# Side-chain replacements in a minibinder for a PemK/MazF toxin

The target is a type II toxin-antitoxin system toxin of the PemK/MazF family, from Sphingomonas.

Target sequence: MALTRGDVVLVAEGKPRPVVIIQSDSLPTPDAVLICPLTSFLIDAPIYRPTIGPSATNGLIVTSQLMLDRVTPARRTRIDRAIGRLSDPDMERLALALIVLLDLVG

Starting minibinder, 93 residues: GEEILKELEEFIKKANIETYEELIKFFNFFLEAYREAKKKGLKKLSEEIKELFYEAIKKFAEKNPGGFDWYLILNQLEDAFDELDDDDDDDDD

Modelled complex:
């Protein structure tokens, strides 16, 4: 299965859970890929927990938040399948939020 | 309280789910009802809402088995229920 940045995939680390592939397509790593988890437990933290609305495009059923404070590697063998993709605007929000969270500009 | 169960039963009865947007609206209505019952500590009501949810899934999957990926839908919704039940976000879920 080909995995690209912006894919929403299920990771089977116990129960299957949706996550977003955030690793650059030009920097493939053999055993694992960087992902951002999604959660339906919503909190008021718009910078490190941006809200993503469900759609047919992203494959989500439930209003979810990106857990940018929980970016982690996932083993490629644990990725079950892609269920959709984040929209370009949502990927832009993710990228900007990571820049702020990681203080990459300042 | 229990008036929400009657509303949910009527909602299931009248629902005609043909698009992804209708699916989203329908099941998020159930999740909101579940969330409110849990917030109020109404354990019996929240269990009954979850039972109606499974009944709805079965009804819609039997009516239109090829219309949606029902396994994926059920997996996402069960995960949402589990996250609402777990105050500490336990990884053994």
């Amino acid at each position: 299965m080909a995995l690209t940045r912006g894919d929403v995939v299920l990771v089977a680390e116990g129960k299957p859970r949706p996550v977003v592939i955030i690793q650059s397509d030009s920097l493939p790593t053999p055993d694992a890929v960087l992902i951002c988890p999604l959660t339906s437990f919503l909190i008021d933290a718009p910078i490190y927990r941006p809200t993503i609305g469900p759609s047919a495009t992203n494959g989500l059923i439930v209003t979810s938040q990106l857990m940018l404070d929980r970016v982690t590697p996932a083993r490629r063998t644990r990725i079950d399948r892609a269920i959709g993709r984040l929209s370009d605007p949502d990927m832009e929000r993710l990228a900007l939020a990571l820049i702020v969270l990681l203080d990459l500009v300042g | 309280g229990e008036e929400i169960l009657k509303e949910l039963e009527e909602f299931i009865k009248k629902a005609n789910i043909e698009t992804y947007e209708e699916l989203i609206k329908f099941f998020n209505f159930f999740l909101e009802a579940y969330r409110e019952a849990k917030k109020k500590g109404l354990k019996k009501l929240s269990e009954e809402i979850k039972e109606l949810f499974y009944e709805a899934i079965k009804k819609f999957a039997e009516k239109n088995p090829g219309g949606f990926d029902w396994y994926l839908i059920l997996n996402q919704l069960e995960d949402a229920f589990d996250e609402l039940d777990d105050d500490d976000d336990d990884d053994d879920d």

The site includes the target's loop from Pro54 to Val62, a hydrophobic patch at Leu10 and Ile83, the charged Lys15, Arg17 and Arg81, and a loop carrying Thr39 and Ser40. The binder faces it with helices 2 and 4.

All structures here are computed, and every statement about binding is a prediction from a modeled interface, not a measurement. Each round makes replacements in the binder, starting from the best design so far, the current lead.

## Round 1: Asp93Gln

With Asp93Gln, the binder may well bind much as before, according to the prediction. The terminal aspartate has no lasting contact, while glutamine touches target Arg70 and forms a backbone hydrogen bond with it. This brings no clear benefit, and the starting design remains the lead.

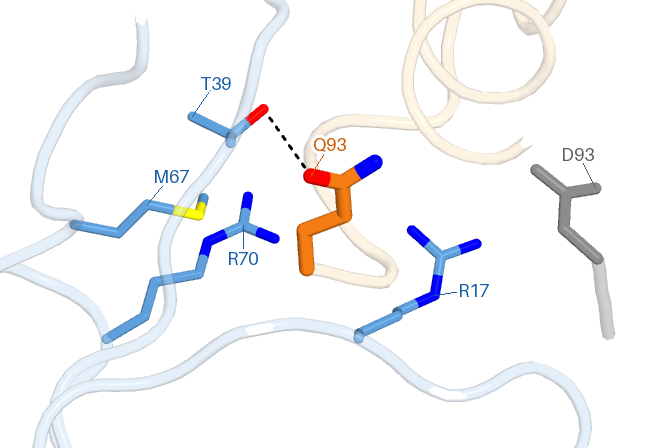
Asp93Gln near target Arg17, Thr39, Met67 and Arg70, with the old binder overlaid on the new pose (old side chain gray, new orange, target blue). Throughout, dashed lines are the polar contacts of just the one model drawn; the text counts only contacts that most of the models share.

## Round 2: Ile24Val and Asp87His

In this variant, the predicted bond with the target is stronger than in the current lead. On helix 2, the smaller valine keeps target Pro54 but gives up Ser55. On helix 4, histidine rests against target Phe41, which the aspartate does not engage, and binder Leu84 joins it. Covering that aromatic ring may help, though neither replacement is tested alone. Both carry forward.

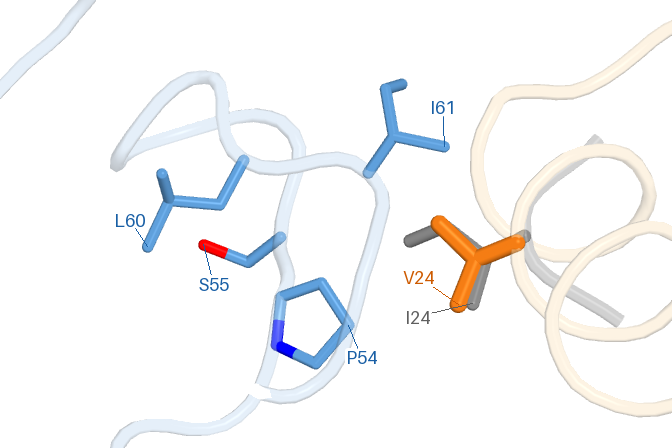
Ile24Val beside target Pro54, Ser55, Leu60 and Ile61.

## Round 3: Tyr20His

Predicted binding with Tyr20His worsens. The helix 2 tyrosine lies against target Ser55, Ala56 and Ile61 and hydrogen-bonds to the Gly59 and Leu60 backbone. Histidine bonds to the Ser55 and Leu60 backbone but no longer reaches Ile61, which may explain the drop. The lead keeps tyrosine.

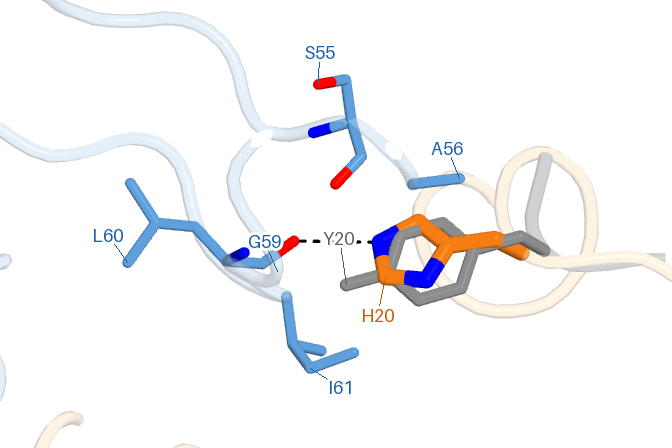
Tyr20His with target Ser55, Ala56, Gly59, Leu60 and Ile61.

## Round 4: Asp69Glu, Leu72Met and Leu77Gly

Here the binder's modeled hold on the target is weaker. Glu69 preserves the salt bridge to target Arg81, and Met72 keeps Leu10 and Ile83 while adding Arg81. Gly77 only grazes target Ile61, which leucine covers, and binder Asn28 and Leu31 lose their contacts. Glycine, a poor helix former, is a plausible but unproven cause. The set is dropped.

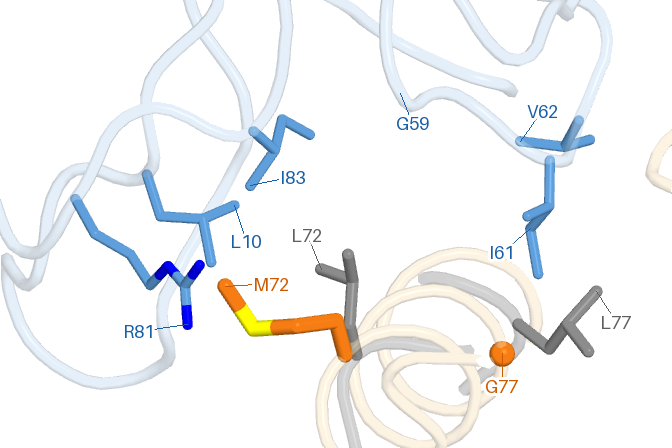
Leu72Met and Leu77Gly near target Leu10, Ile61, Val62, Arg81 and Ile83.

## Round 5: Gln76Ser

For Gln76Ser, predicted affinity relative to the current lead falls. From helix 4, glutamine hydrogen-bonds to the backbone of target Gly59 and Ile61 and touches Leu60 and Ile61. Serine, apparently too short for those bonds, merely touches Ile61. Glutamine stays.

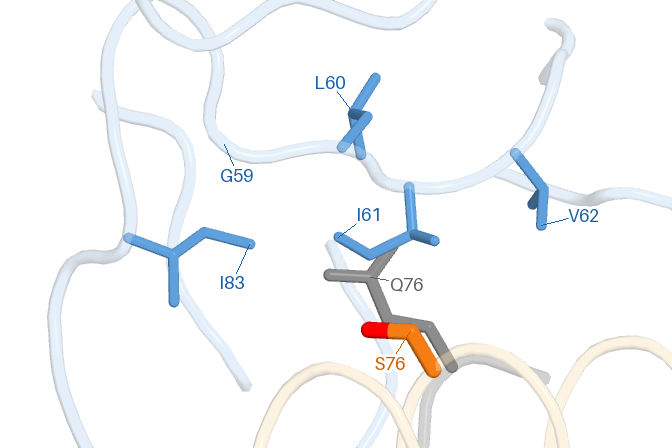
Gln76Ser facing target Gly59, Leu60, Ile61 and Val62.

## Round 6: Tyr20His, Glu47Lys and Leu72Ile

Under these replacements, computed affinity moves sharply downward, and the set is discarded. No reliable complex emerges, so new contacts cannot be read. In the lead, Tyr20 holds the target's Ser55 loop, Leu72 covers its Leu10 and Ile83, and Glu47 on helix 3 has no steady partner. The loss cannot be assigned to any one change.

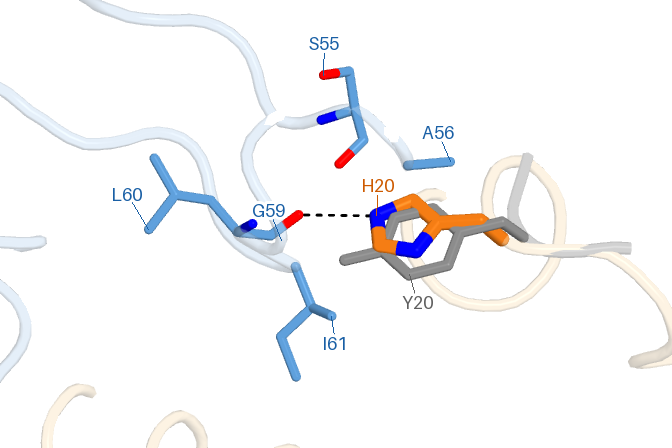
Tyr20His shown with target Ser55, Ala56 and Gly59 to Ile61.

## Round 7: Phe81Met

With Phe81Met, the model suggests the binder may well bind more avidly. Neither side chain at this helix 4 position consistently touches the target, so contacts do not explain the gain. The flexible methionine might suit the binder's own packing. It joins the lead.

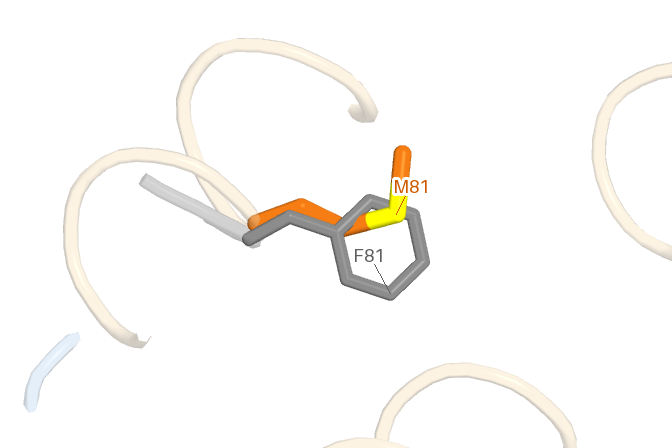
Phe81Met, with no target residue close enough to draw.

## Round 8: Tyr20His

In the Tyr20His variant, now with Met81 present, the predicted bond is weaker than in the current lead. Histidine again trades the backbone bond to target Gly59 for one to Ser55 and loses Ile61. Binder Val24 picks up Ile61, but Asn28 and Glu83 shed contacts. The lead is unchanged.

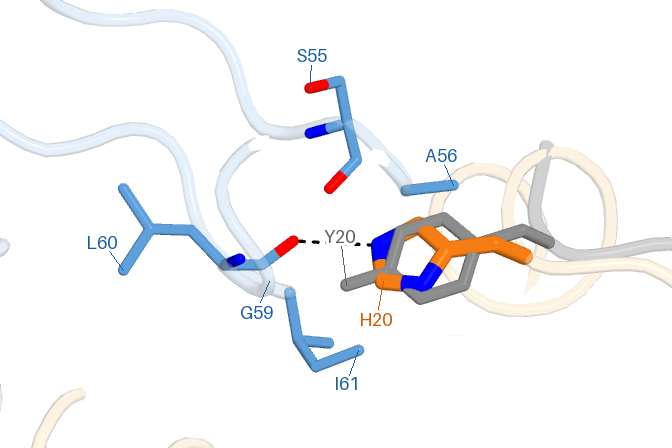
Tyr20His against target Ser55, Ala56, Leu60 and Ile61.

## Round 9: Tyr20Thr, Glu83Tyr and His87Met

Predicted binding with this trio worsens greatly, and the model cannot place the binder with confidence. In the lead, Tyr20 grips the target's Ser55 loop, Glu83 hydrogen-bonds to its Thr39 and Ser40, and His87 meets its Phe41. Disturbing both ends of the interface together is probably too much. None is kept.

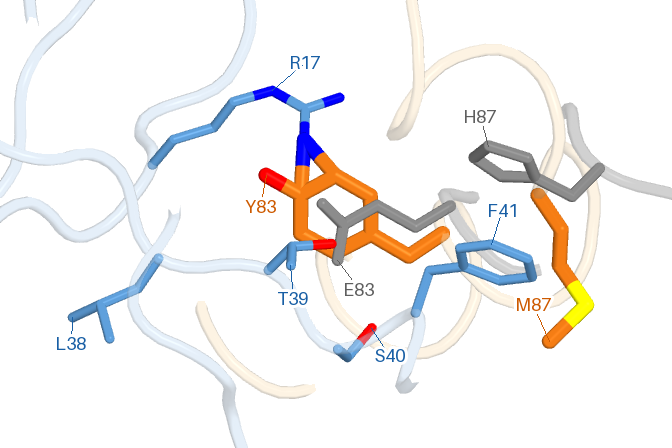
Glu83Tyr and His87Met near target Thr39, Ser40 and Phe41.

## Round 10: Asn28Leu, Leu72Val and Gln76Trp

In this variant, the computed hold is far weaker, with no trustworthy binding arrangement. Leucine and tryptophan remove the amides through which Asn28 and Gln76 bond to the target backbone at Gly59, Ile61 and Thr63. Valine shortens the side chain covering target Leu10 and Ile83. Any of these could contribute, and the lead stands.

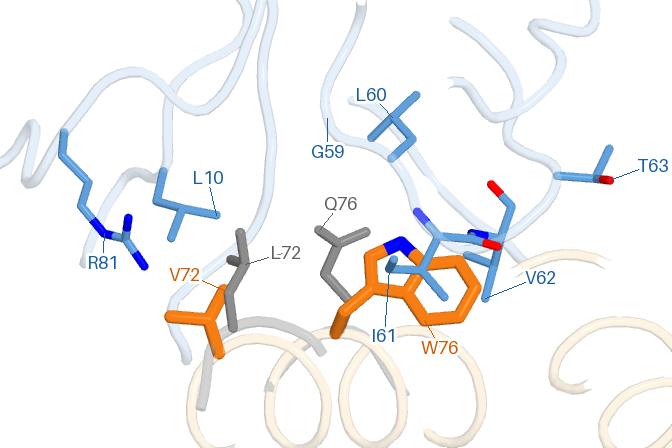
Gln76Trp and Leu72Val overlaid on the earlier pose, near target Leu10, Gly59 to Thr63 and Arg81.

## Round 11: Ala33Gly

For Ala33Gly, predicted affinity stays about level. This helix 2 position makes no regular target contact with either residue. A salt bridge appears between binder Glu78 and target Lys15 without evident benefit, and alanine stays.

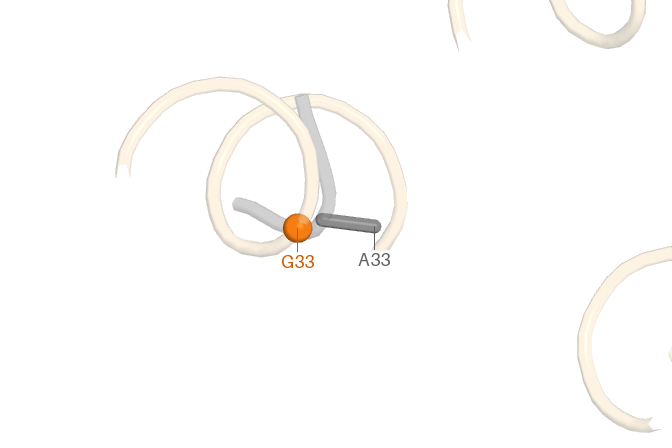
Ala33Gly, with no target residue within drawing range.

## Round 12: Leu77Ala and Ala80Leu

Under this pair, modeled affinity moves far downward, and the binder's placement becomes uncertain. In the lead, Leu77 covers target Ile61, and Ala80 has faced target Val62 from the starting design. Shrinking one may leave a gap, while enlarging the other may crowd the loop. Neither is adopted.

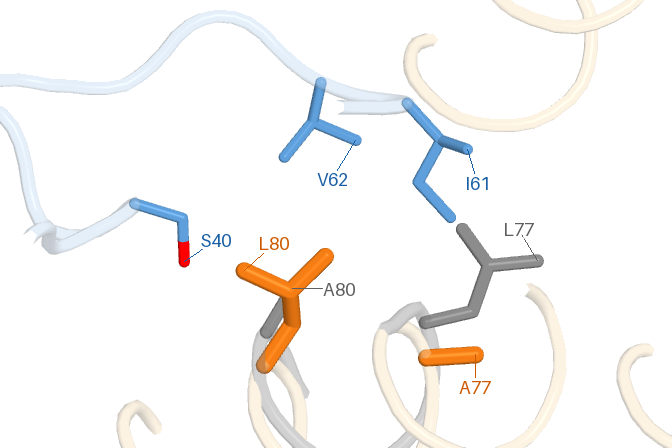
Ala80Leu and Leu77Ala near target Ser40, Ile61 and Val62.

## Round 13: Asn75Gln

With Asn75Gln, the binder is expected to bind about as before. The helix 4 asparagine only brushes target Leu10 and Pro16, and the longer amide just adds a glancing contact with Arg81. The lead keeps asparagine.

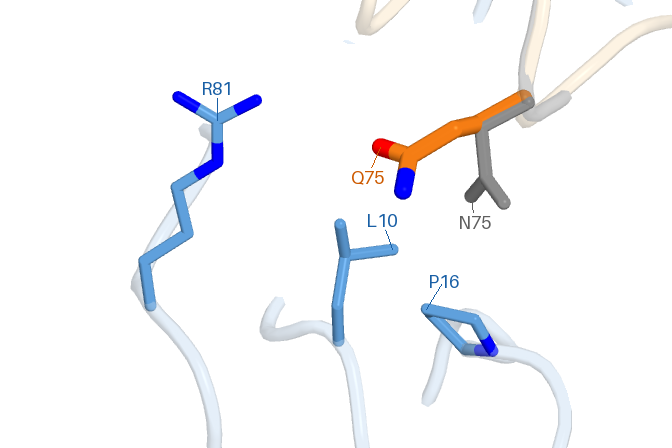
Asn75Gln near target Leu10, Pro16 and Arg81.

## Round 14: Asn28Val

In the Asn28Val variant, the computed bond is weaker than in the current lead. From helix 2, asparagine hydrogen-bonds to the backbone of target Ile61 and Thr63. Valine's side chain cannot, and finds no stable contact instead, which likely accounts for the loss. Binder Glu83 also loses a bond to target Ser40. Asparagine stays.

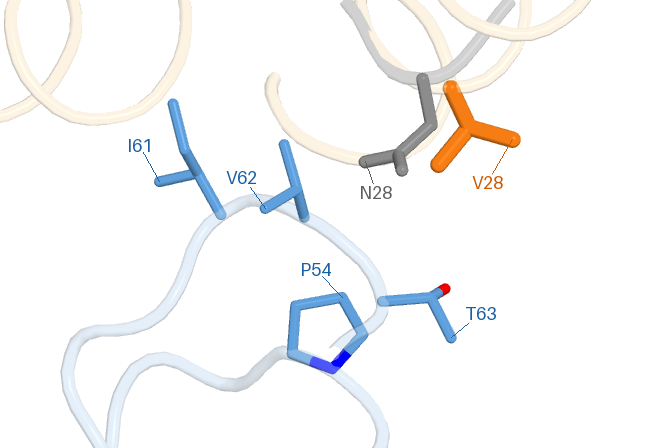
Asn28Val beside target Pro54, Ile61, Val62 and Thr63.

## Round 15: Tyr20His, Asn75Ala and Asp79Phe

Predicted binding with these replacements improves. Ala75 settles against target Pro16, which asparagine only skims. Phe79 lies on target Arg17 and Pro18, where aspartate has only faint contact in the lead. His20 bonds to the target's Ser55 and Leu60 backbone and gives up Ile61, which binder Leu23 and Val24 now touch.

Since Tyr20His alone lowers predicted binding, the gain probably comes from the nonpolar helix 4 pair, although nothing isolates it. All three carry forward.

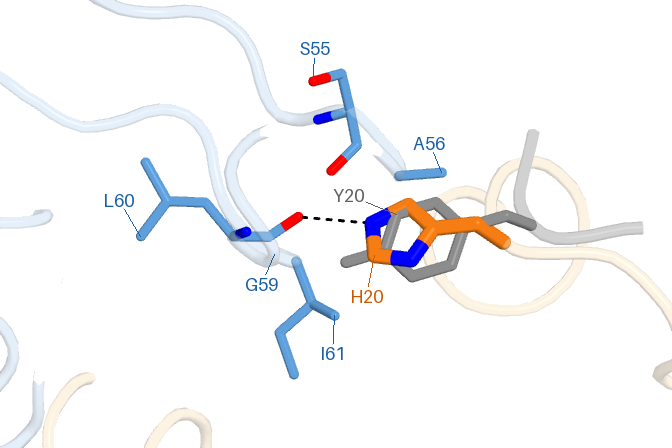
Tyr20His alongside target Ser55, Ala56 and Gly59 to Ile61.

## Round 16: Leu72Ile

In the Leu72Ile variant, the modeled hold is stronger. Both isomers touch target Leu10, Arg81 and Ile83, but neighboring binder Tyr71 now meets target Asp80 and Arg81 and hydrogen-bonds to Asp80. The different branching may let helix 4 sit more favorably in this background, a benefit not seen in the round 6 combination. Isoleucine enters the lead.

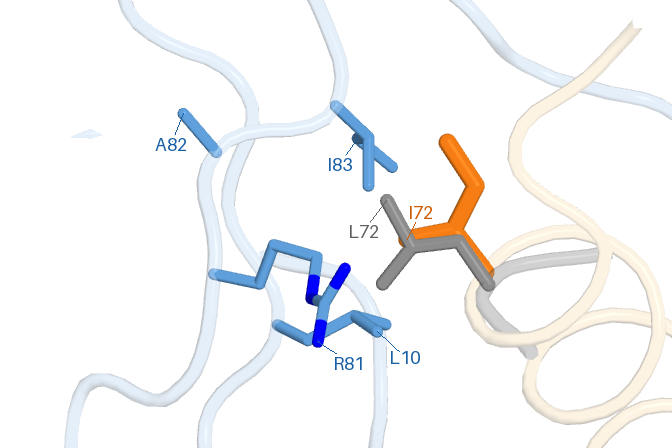
Leu72Ile with target Leu10, Arg81, Ala82 and Ile83.

## Round 17: Glu18Thr, Phe27Val and Asp93Asn

For this variant, predicted affinity stays roughly level. Binder loop positions 18 and 93 have no persistent target contact before or after. Val27 sits more firmly against target Ile61 than phenylalanine does, but binder Leu23 loses Ile61 and Gln76 loses Leu60, perhaps canceling any benefit. The lead stays.

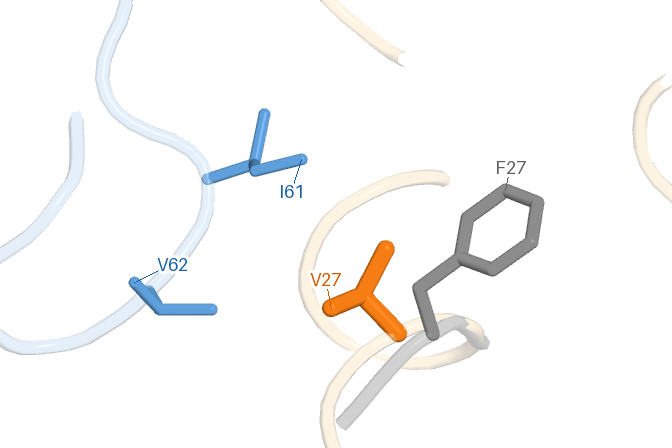
Phe27Val near target Ile61 and Val62.

## The resulting design

The best design is the round 16 lead, carrying Tyr20His, Ile24Val, Leu72Ile, Asn75Ala, Asp79Phe, Phe81Met and Asp87His. It is predicted to bind far better than the start, with a confidently modeled interface.

Final sequence: GEEILKELEEFIKKANIETHEELVKFFNFFLEAYREAKKKGLKKLSEEIKELFYEAIKKFAEKNPGGFDWYIILAQLEFAMDELDDHDDDDDD

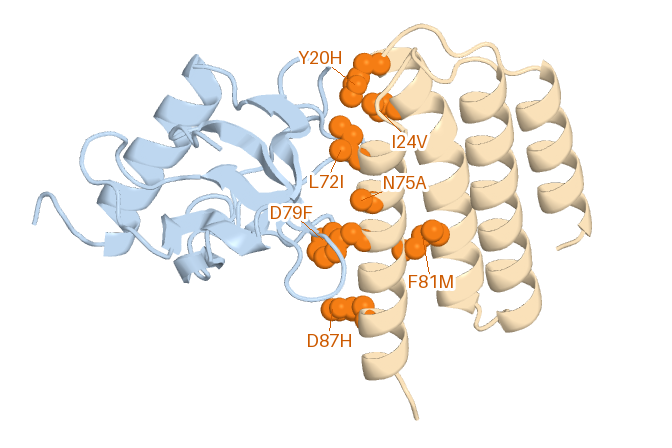
The whole final complex, with the target pale blue, the binder pale orange and side chains that differ from the start as orange spheres.

## What this target wants from a binder

The predictions favor hydrogen bonds to the backbone of the target's Gly59 to Thr63 stretch, with nonpolar cover over its Ile61 and Val62. Binder Gln76 supplies such bonds, and Leu23, Val24, Leu31, Ile73 and Leu77 supply the cover. Asn28 is preferred to valine, though its bonds are not evident in the final model. At position 20, tyrosine outperforms histidine in direct comparisons, even though the best design carries histidine.

Along helix 4, the models favor isoleucine at 72 for target Leu10 and Ile83, with Tyr71 reaching Asp80, and methionine at 81, away from the contacts. Ala75 against target Pro16, Phe79 against Arg17 and Pro18, and His87 against Phe41 are supported only in combinations. The retained polar contacts are binder Asp69 to target Arg81, Asp82 to Lys15, and Glu83 to Thr39 and Ser40.

The predictions argue against shortening Gln76, making Asn28 nonpolar, and combinations that shrink Leu77 or replace several anchoring residues together.